# Substitutions in a minibinder against a Vibrio HPt domain

A histidine stands out from one helix of the target, an HPt domain-containing protein from Vibrio. Domains of this family use such a histidine to relay a phosphoryl group in signalling. All structures and binding effects described here are model predictions, not experimental findings.

Target sequence: MEDHRRTPTEHELVDETIIQQMIKDTCAEVMPTLIDHYLEESSVRVKKITEAMIQQDLDTLEFEAHTLGSSSLALGNRKLSRHARAIETFCMEGKEQEAWELCSSLPQLAQRSFEALNRRKEQGFNE

Starting binder, 63 residues: SAEEIIRRIRAKFGRLIEEWAREELEVVGGDEEAAEERLARRKAWANFAKEDLIEYIRENLAQ

Computed backbone of the complex, before any changes:
């Protein structure tokens, strides 16, 4: 019998298989520290993305979105990673308007993603 | 020990960079120059995060 306490949307916010692989590759003891550091750094990065959108700075937007896509996936924020990669892809293709539209919804998704990962951290880690 | 944990972190980030190298090449359809440029951006983040995390671990777990 599986534990289905999370919804499909919540699973997309935090990918447990990525969390378990990180524990296996490092150790359970460091996971709260790693997640806290990621959450702090990524919160700053989301603000940089928003500022880049306001200033219409496509180069900074592409750079920060690329970085967010990588860091967020490494910590299991899969939906956030997909969103950031979509922003980056539009920047690379010169589709500025599409990139701006995705940026407008990024802060809300990031907040949901960071909160979900923080809740996962609070559940604790084993192994 | 903190040094063992740090060794594991270095290995994990190294393996992550190797995985990204393969991914970037696929994303750009085999364009090696584009793949290397994209990989360099991810490597820069990974190395910065790795060293920052290692420093944090030494300050907080190497008691």
């Amino acid at each position: 019998m599986e534990d289905h306490r999370r919804t499909p949307t919540e699973h997309e916010l935090v990918d447990e298989t990525i969390i378990q692989q990180m524990i296996k590759d490092t150790c359970a003891e460091v996971m709260p520290t790693l997640i806290d550091h990621y959450l702090e750094e990524s919160s700053v990065r989301v603000k940089k993305i928003t500022e880049a959108m306001i200033q219409q700075d496509l180069d900074t937007l592409e750079f920060e979105a690329h970085t967010l896509g990588s860091s967020s996936l490494a910590l299991g924020n899969r939906k956030l990673s997909r969103h950031a990669r979509a922003i980056e892809t539009f920047c690379m293709e010169g589709k500025e308007q599409e990139a701006w539209e995705l940026c407008s919804s990024l802060p809300q998704l990031a907040q949901r993603s960071f909160e979900a990962l923080n809740r996962r951290k609070e559940q604790g880690f084993n192994e | 020990s903190a040094e063992e944990i740090i060794r594991r972190i270095r290995a994990k980030f190294g393996r992550l960079i190797e995985e990204w190298a393969r991914e970037e090449l696929e994303v750009v359809g085999g364009d090696e120059e584009a793949a290397e440029e994209r990989l360099a951006r991810r490597k820069a983040w990974a190395n910065f995060a790795k060293e920052d995390l290692i420093e944090y671990i030494r300050e907080n777990l190497a008691q």

The binder laid two helices across the site. On helix 2, Arg38, Arg41 and Arg42 surrounded that histidine, target His66, while Asp52, Leu53, Tyr56 and Ile57 followed the target helix bearing Val30, Thr33, Leu34 and His37. Helix 1 brought Arg8 and Lys12 to the patch around target Asp25 and Thr26. Each mutant was made from the incumbent, the best design up to that point, and compared with it.

## Lys12→Glu + Arg38→Leu + Arg41→Leu

This mutant was predicted to bind far less avidly than the starting design, which remained the incumbent. Each of the replaced residues had formed a salt bridge: Lys12 with target Asp25, Arg38 with target Glu88 and Arg41 with target Glu62. Leucine cannot pair with a carboxylate, and glutamate would probably repel Asp25. The mutant had no reliable placement on the target, and the loss could not be apportioned among its substitutions.

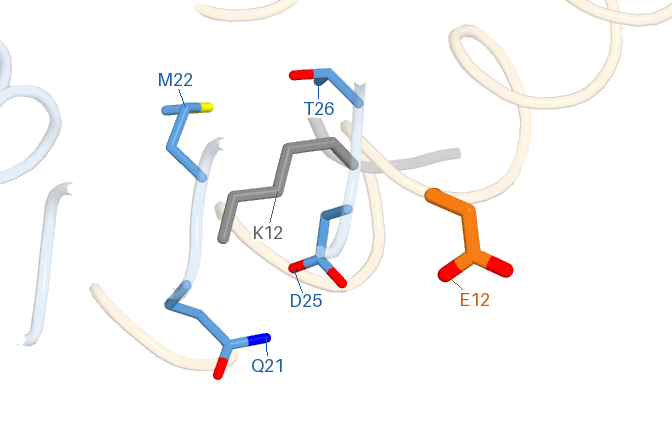
Lys12→Glu beside target Met22, Asp25 and Thr26, with the old side chain in gray, the new one in orange and target residues in blue. Throughout, dashed lines are the polar contacts of just the one model drawn; the text goes by what most predictions agree on, which may be fewer bonds.

## Arg38→Met

In the model, Arg38→Met appeared to leave the binder much worse at binding, and it was dropped. Arg38 had paired with target Glu88, rested against Met92 and made a backbone hydrogen bond with His66. Methionine keeps a long, flexible chain but has no charge, and no dependable complex emerged with it. Since this substitution came alone, it suggested that the charged tip of Arg38 mattered.

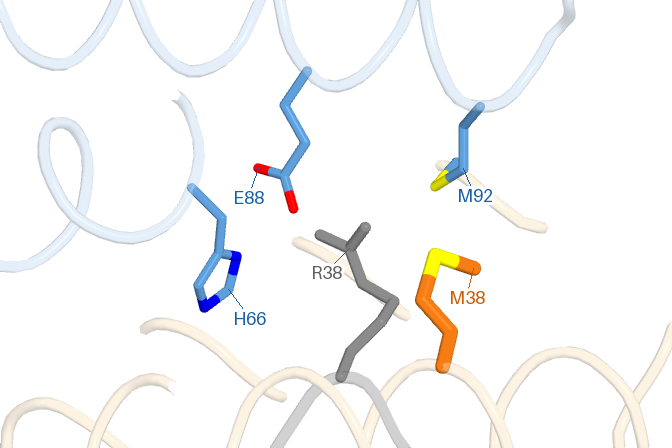
Arg38→Met with target His66, Glu88 and Met92.

## Leu53→Phe

According to the structural model, Leu53→Phe decreased binding, so leucine stayed. Leu53 had made a hydrophobic contact with target Leu34. Phenylalanine is also nonpolar, but its rigid ring may have been too bulky for the space between the helices. The mutant's position was too uncertain to confirm any crowding.

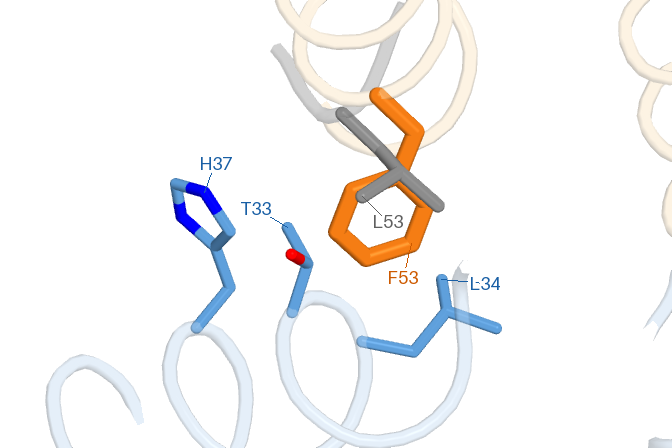
Leu53→Phe with target Thr33, Leu34 and His37.

## Arg41→Lys + Trp45→Tyr

The double mutant was expected to bind much less avidly than the incumbent and was set aside. Binder Arg41 had bridged to target Glu62 and leaned on His66, while binder Trp45 had covered target Thr67 and Ser71. Both substitutions look conservative, yet lysine lacks the flat guanidinium and tyrosine offers less surface than an indole. Either could have loosened the packing, but there was no trustworthy pose to inspect.

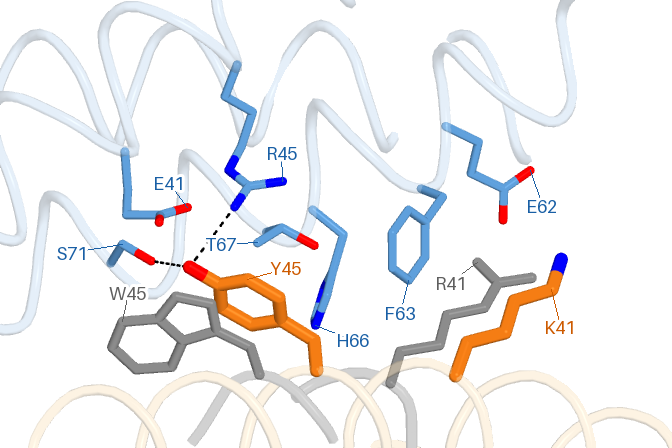
Arg41→Lys and Trp45→Tyr with target residues including Glu62, His66, Thr67 and Ser71.

## Asp52→Tyr

Asp52→Tyr appeared to make the modelled binder far better at binding, and this mutant became the incumbent. Asp52 had touched target His37 and hydrogen-bonded to it. Tyrosine gave up that bond but lay against both His37 and Thr33. A broad ring probably suited this surface better than a small carboxylate, which is costly to strip of water.

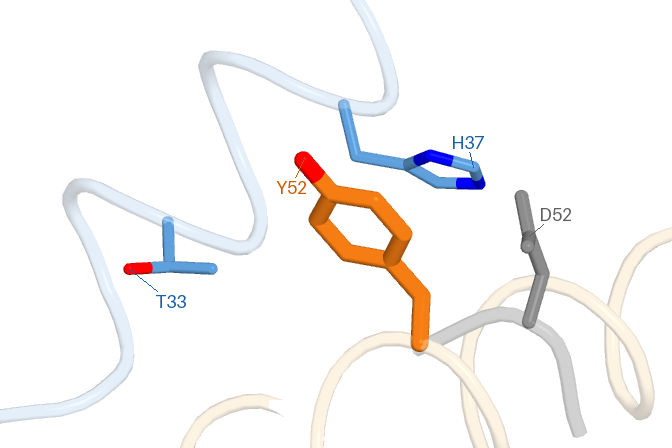
Asp52→Tyr with target Thr33 and His37.

## Tyr52→Trp + Leu61→Asp

By the model's account, this pair left binding essentially unaffected, and the incumbent stood. Trp52 kept the contact with target His37 and hydrogen-bonded to Thr33, where tyrosine had simply packed. Leu61, in the binder's tail, had touched target Glu29, whereas aspartate found no lasting partner. Unless opposing effects cancelled, position 52 accepted either large aromatic and the tail contact counted for little.

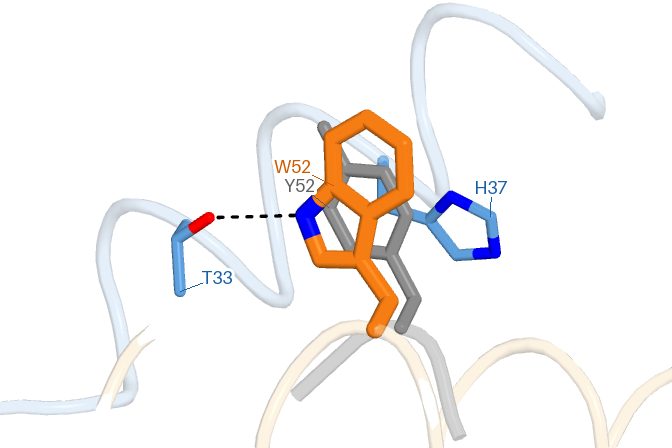
Tyr52→Trp with target Thr33 and His37.

## Arg8→Lys + Lys12→Ala

This mutant was predicted to bind less avidly than the incumbent and was not kept. Arg8 had hydrogen-bonded to the backbone of target Lys24 and Thr26, and lysine retained only the Thr26 contacts. Lys12 had stretched across target Met22, Asp25 and Thr26, forming a salt bridge with Asp25, whereas alanine merely touched that aspartate. The loss of reach and charge at position 12 seemed the likelier cause, although it was not isolated.

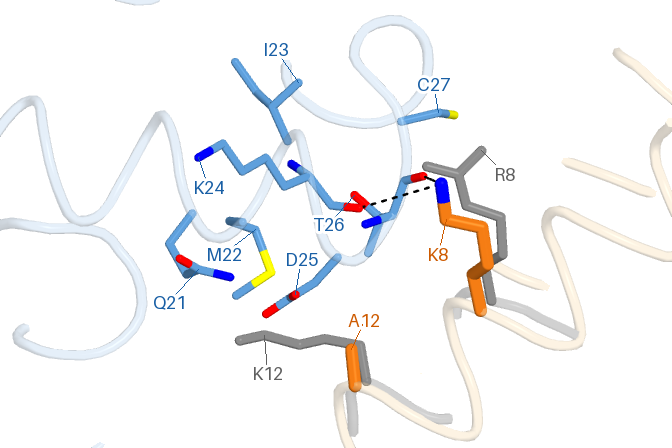
Arg8→Lys and Lys12→Ala with the target segment from Gln21 to Cys27.

## Leu16→Lys + Arg41→Pro

In the model, these substitutions left the binder far poorer at binding, and both were discarded. Leu16 had only grazed target Ala74, and in this incumbent Arg41 lay on target Phe63 and His66. The mutant could not be placed with any certainty. Proline lacks a backbone amide hydrogen and may have distorted helix 2, though the new charge at position 16 could also have contributed.

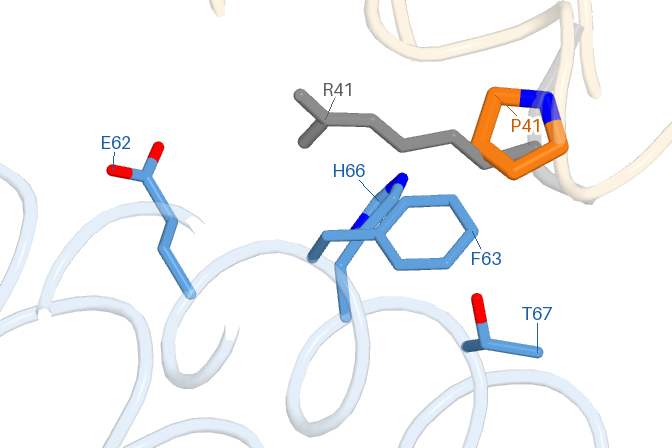
Arg41→Pro, with the mutant laid onto the earlier design's pose, near target Glu62, Phe63, His66 and Thr67.

## Glu24→Arg + Phe48→Val + Ile57→Val

The structural model had this combination decreasing binding, so it went no further. Binder Glu24 had hydrogen-bonded to target His66. Arginine instead reached target Glu88, Thr89, Met92 and the backbone of Arg85, which brought it close to the positive charge of Arg85. Meanwhile binder Arg38 lost its salt bridge to Glu88, and Arg42 lost its hold on target Ser70. The new arginine may thus have taken over a partner that was already engaged.

Val48, like the phenylalanine before it, hardly met target His37, and Val57 kept little of isoleucine's contact with target Val30. Gains elsewhere, including a salt bridge from binder Glu23 to target Arg85, apparently did not compensate.

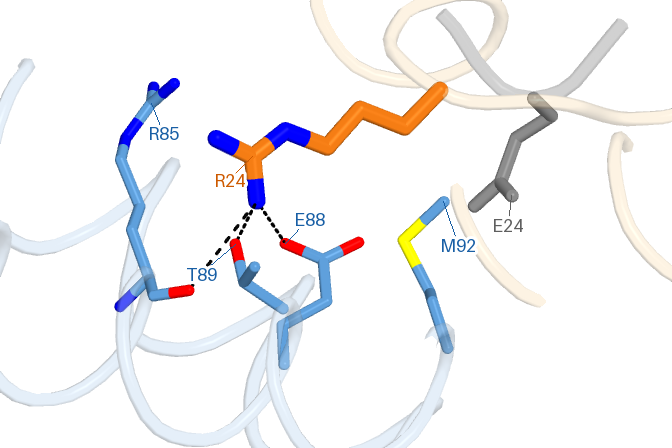
Glu24→Arg, with the old binder laid onto the new pose, near target Arg85, Glu88, Thr89 and Met92.

## Arg41→Met + Phe48→Arg

This mutant was expected to bind more avidly than the incumbent, and it took that place. Binder Arg41 had lain on target Phe63 and His66, and methionine settled against Phe63, Glu64 and Thr67. At position 48, a ring that scarcely reached target His37 gave way to an arginine paired with target Glu41, albeit near the like charge of target Arg45. Among other adjustments, binder Phe13 came against target Leu34. The salt bridge and the new packing were both plausible contributors, and neither substitution was tested alone.

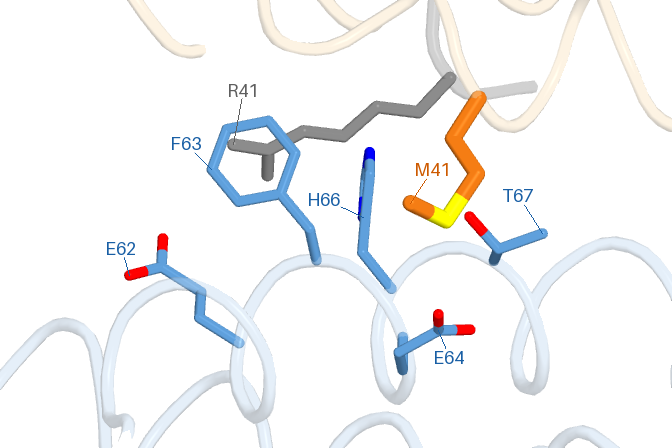
Arg41→Met with target Glu62, Phe63, Glu64, His66 and Thr67.

## Arg8→Glu + Ala49→Phe

As modelled, this pair made the binder much worse at binding, and neither change was retained. Arg8 had donated hydrogen bonds to the backbone of target Lys24 and Thr26, which a glutamate side chain cannot do. Ala49 had sat just within reach of target Leu34 and His37, in a gap that a phenyl ring might overfill. With no credible complex, both explanations remained conjecture.

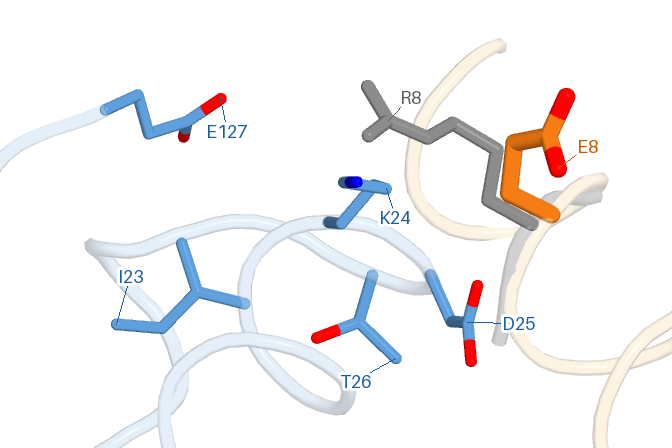
Arg8→Glu, with the mutant laid onto the earlier design's pose, near target Ile23, Lys24, Asp25, Thr26 and Glu127.

## Phe13→Val

According to the model, Phe13→Val sharply decreased binding, and phenylalanine stayed. Its ring had reached from helix 1 to target Leu34, whereas valine made no consistent contact. Helix 2 was affected too: Met41 lost target Glu64 and Thr67, and Arg42 lost a hydrogen bond to target His66. The ring may therefore have helped to position the binder's helices, beyond touching the target itself.

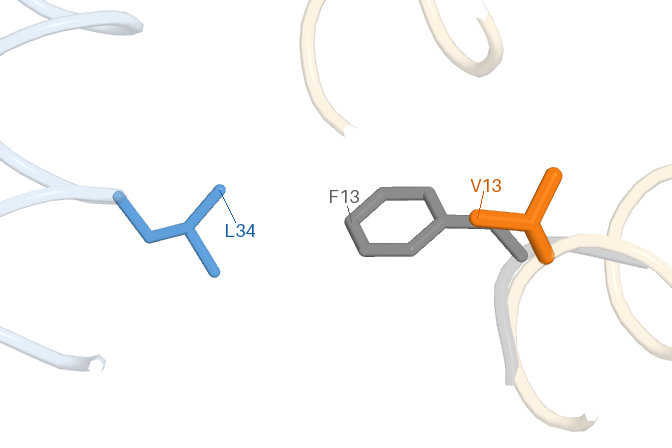
Phe13→Val with target Leu34.

## Arg42→Leu + Ala49→Gln + Tyr56→Phe

The triple mutant was predicted to bind more avidly and became the incumbent. Arg42 had hydrogen-bonded to target His66 and Ser70 but sat near the positive charge of target Arg85. Leucine fitted against His66, Thr67 and Ser70 without that repulsion. Gln49 reached further than alanine, meeting target Leu34 and hydrogen-bonding to target Glu41. Phe56 spread over target Glu29, Val30 and Thr33, where tyrosine had met only Thr33.

Binder Tyr52 also gained a hydrogen bond to target Glu41, and Arg38 one to His66, although Phe13 and Met41 gave up contacts. Any of the three substitutions could have contributed to the gain.

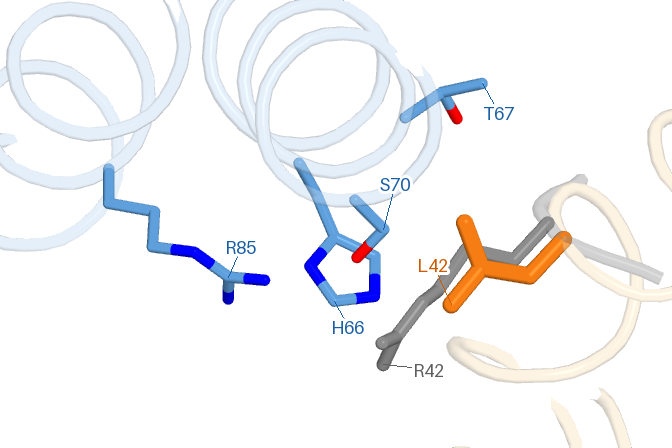
Arg42→Leu with target His66, Thr67, Ser70 and Arg85.

## Lys12→Arg

In the model, Lys12→Arg appeared to leave the binder no better or worse at binding, so lysine was kept. Arginine reproduced the packing on target Met22, Asp25 and Thr26, along with the salt bridge to Asp25. Either long, positive side chain seemed to serve.

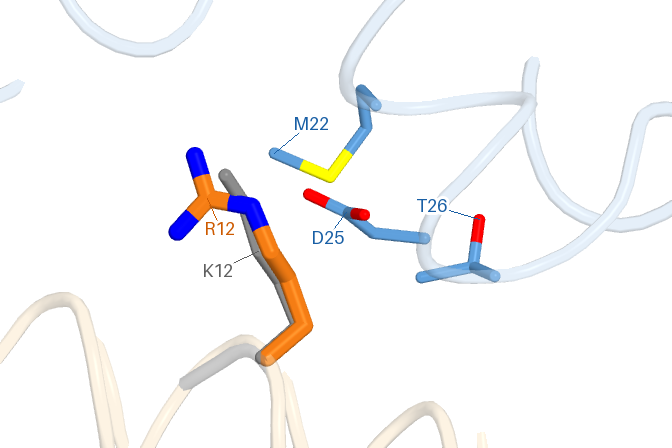
Lys12→Arg with target Met22, Asp25 and Thr26.

## Glu24→Gln + Gln49→His + Phe56→Leu

The computed effect of this set was a large decrease in binding, and the incumbent held. Glu24 had hydrogen-bonded to target His66, Gln49 had engaged target Leu34 and Glu41, and Phe56 had covered target Glu29, Val30 and Thr33. A stiff imidazole might not reproduce glutamine's reach, and leucine offers less surface than phenylalanine. No well-defined pose emerged, however, and the lost charge at position 24 could not be ruled out.

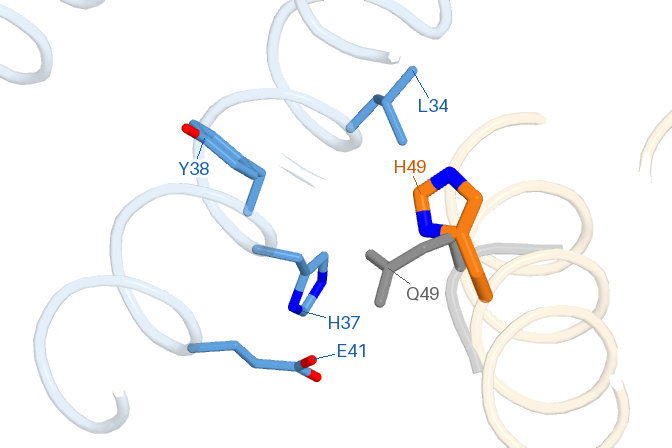
Gln49→His, with the mutant laid onto the earlier design's pose, near target Leu34, His37, Tyr38 and Glu41.

## Arg8→Pro + Glu24→Thr + Leu42→Gln

This mutant was expected to bind about as well as the incumbent and did not replace it. Pro8 lost arginine's hydrogen bonds to the target backbone and only brushed Asp25. Thr24 preserved a hydrogen bond to target His66 and added packing there. Gln42 kept leucine's contacts with target His66 and Thr67 while hydrogen-bonding to His66 and Ser70. Either the Arg8 bonds were dispensable, or gains around the histidine offset their loss.

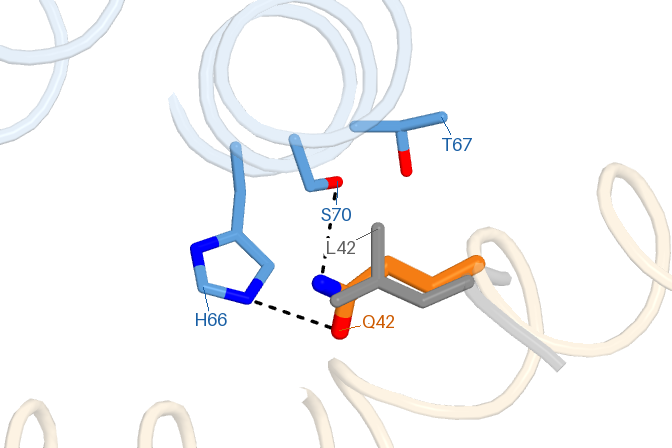
Leu42→Gln with target His66, Thr67 and Ser70.

## Arg41→Met + Arg42→Leu + Phe48→Arg + Ala49→Gln + Asp52→Tyr + Tyr56→Phe

The best design overall carried these substitutions, all on helix 2. It had a confidently modelled interface and was predicted to bind far better than the start.

Final sequence: SAEEIIRRIRAKFGRLIEEWAREELEVVGGDEEAAEERLAMLKAWANRQKEYLIEFIRENLAQ

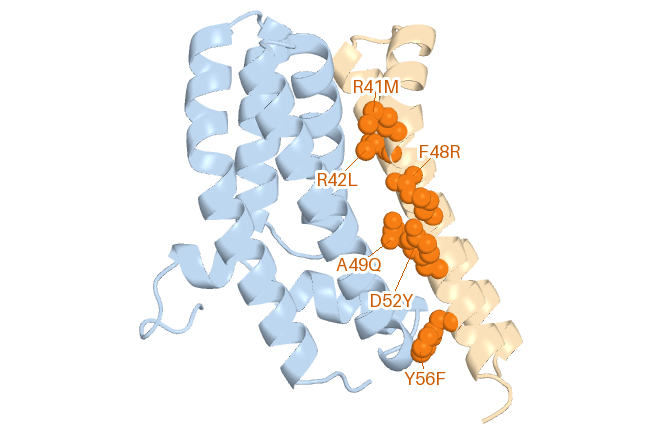
The whole final complex, with the target in pale blue, the binder in pale orange and the side chains that differ from the start as orange spheres.

Around target His66, the predictions favored arginine at binder position 38, where it paired with target Glu62 and Glu88, flanked by uncharged side chains: methionine at 41 and leucine or glutamine at 42. Binder Trp45 continued the interface over target Ser71 and Leu75.

Along the target helix from Glu29 to Glu41, they favored a large aromatic at binder position 52, the clearest single gain, together with leucine at 53. Phenylalanine at 56 and isoleucine at 57 completed the packing, and Arg48 and Gln49 supplied partners for target Glu41, although these positions were only varied in combinations. On helix 1, the preference was for lysine or arginine at 12, facing target Asp25, and for phenylalanine at 13.

The predictions argued most directly against removing the charge at 38, shrinking 13 or enlarging 53. More tentatively, they disfavored a ring at 49, proline at 41, an acid at 8 or 12, and an arginine at 24 that could compete for target Glu88.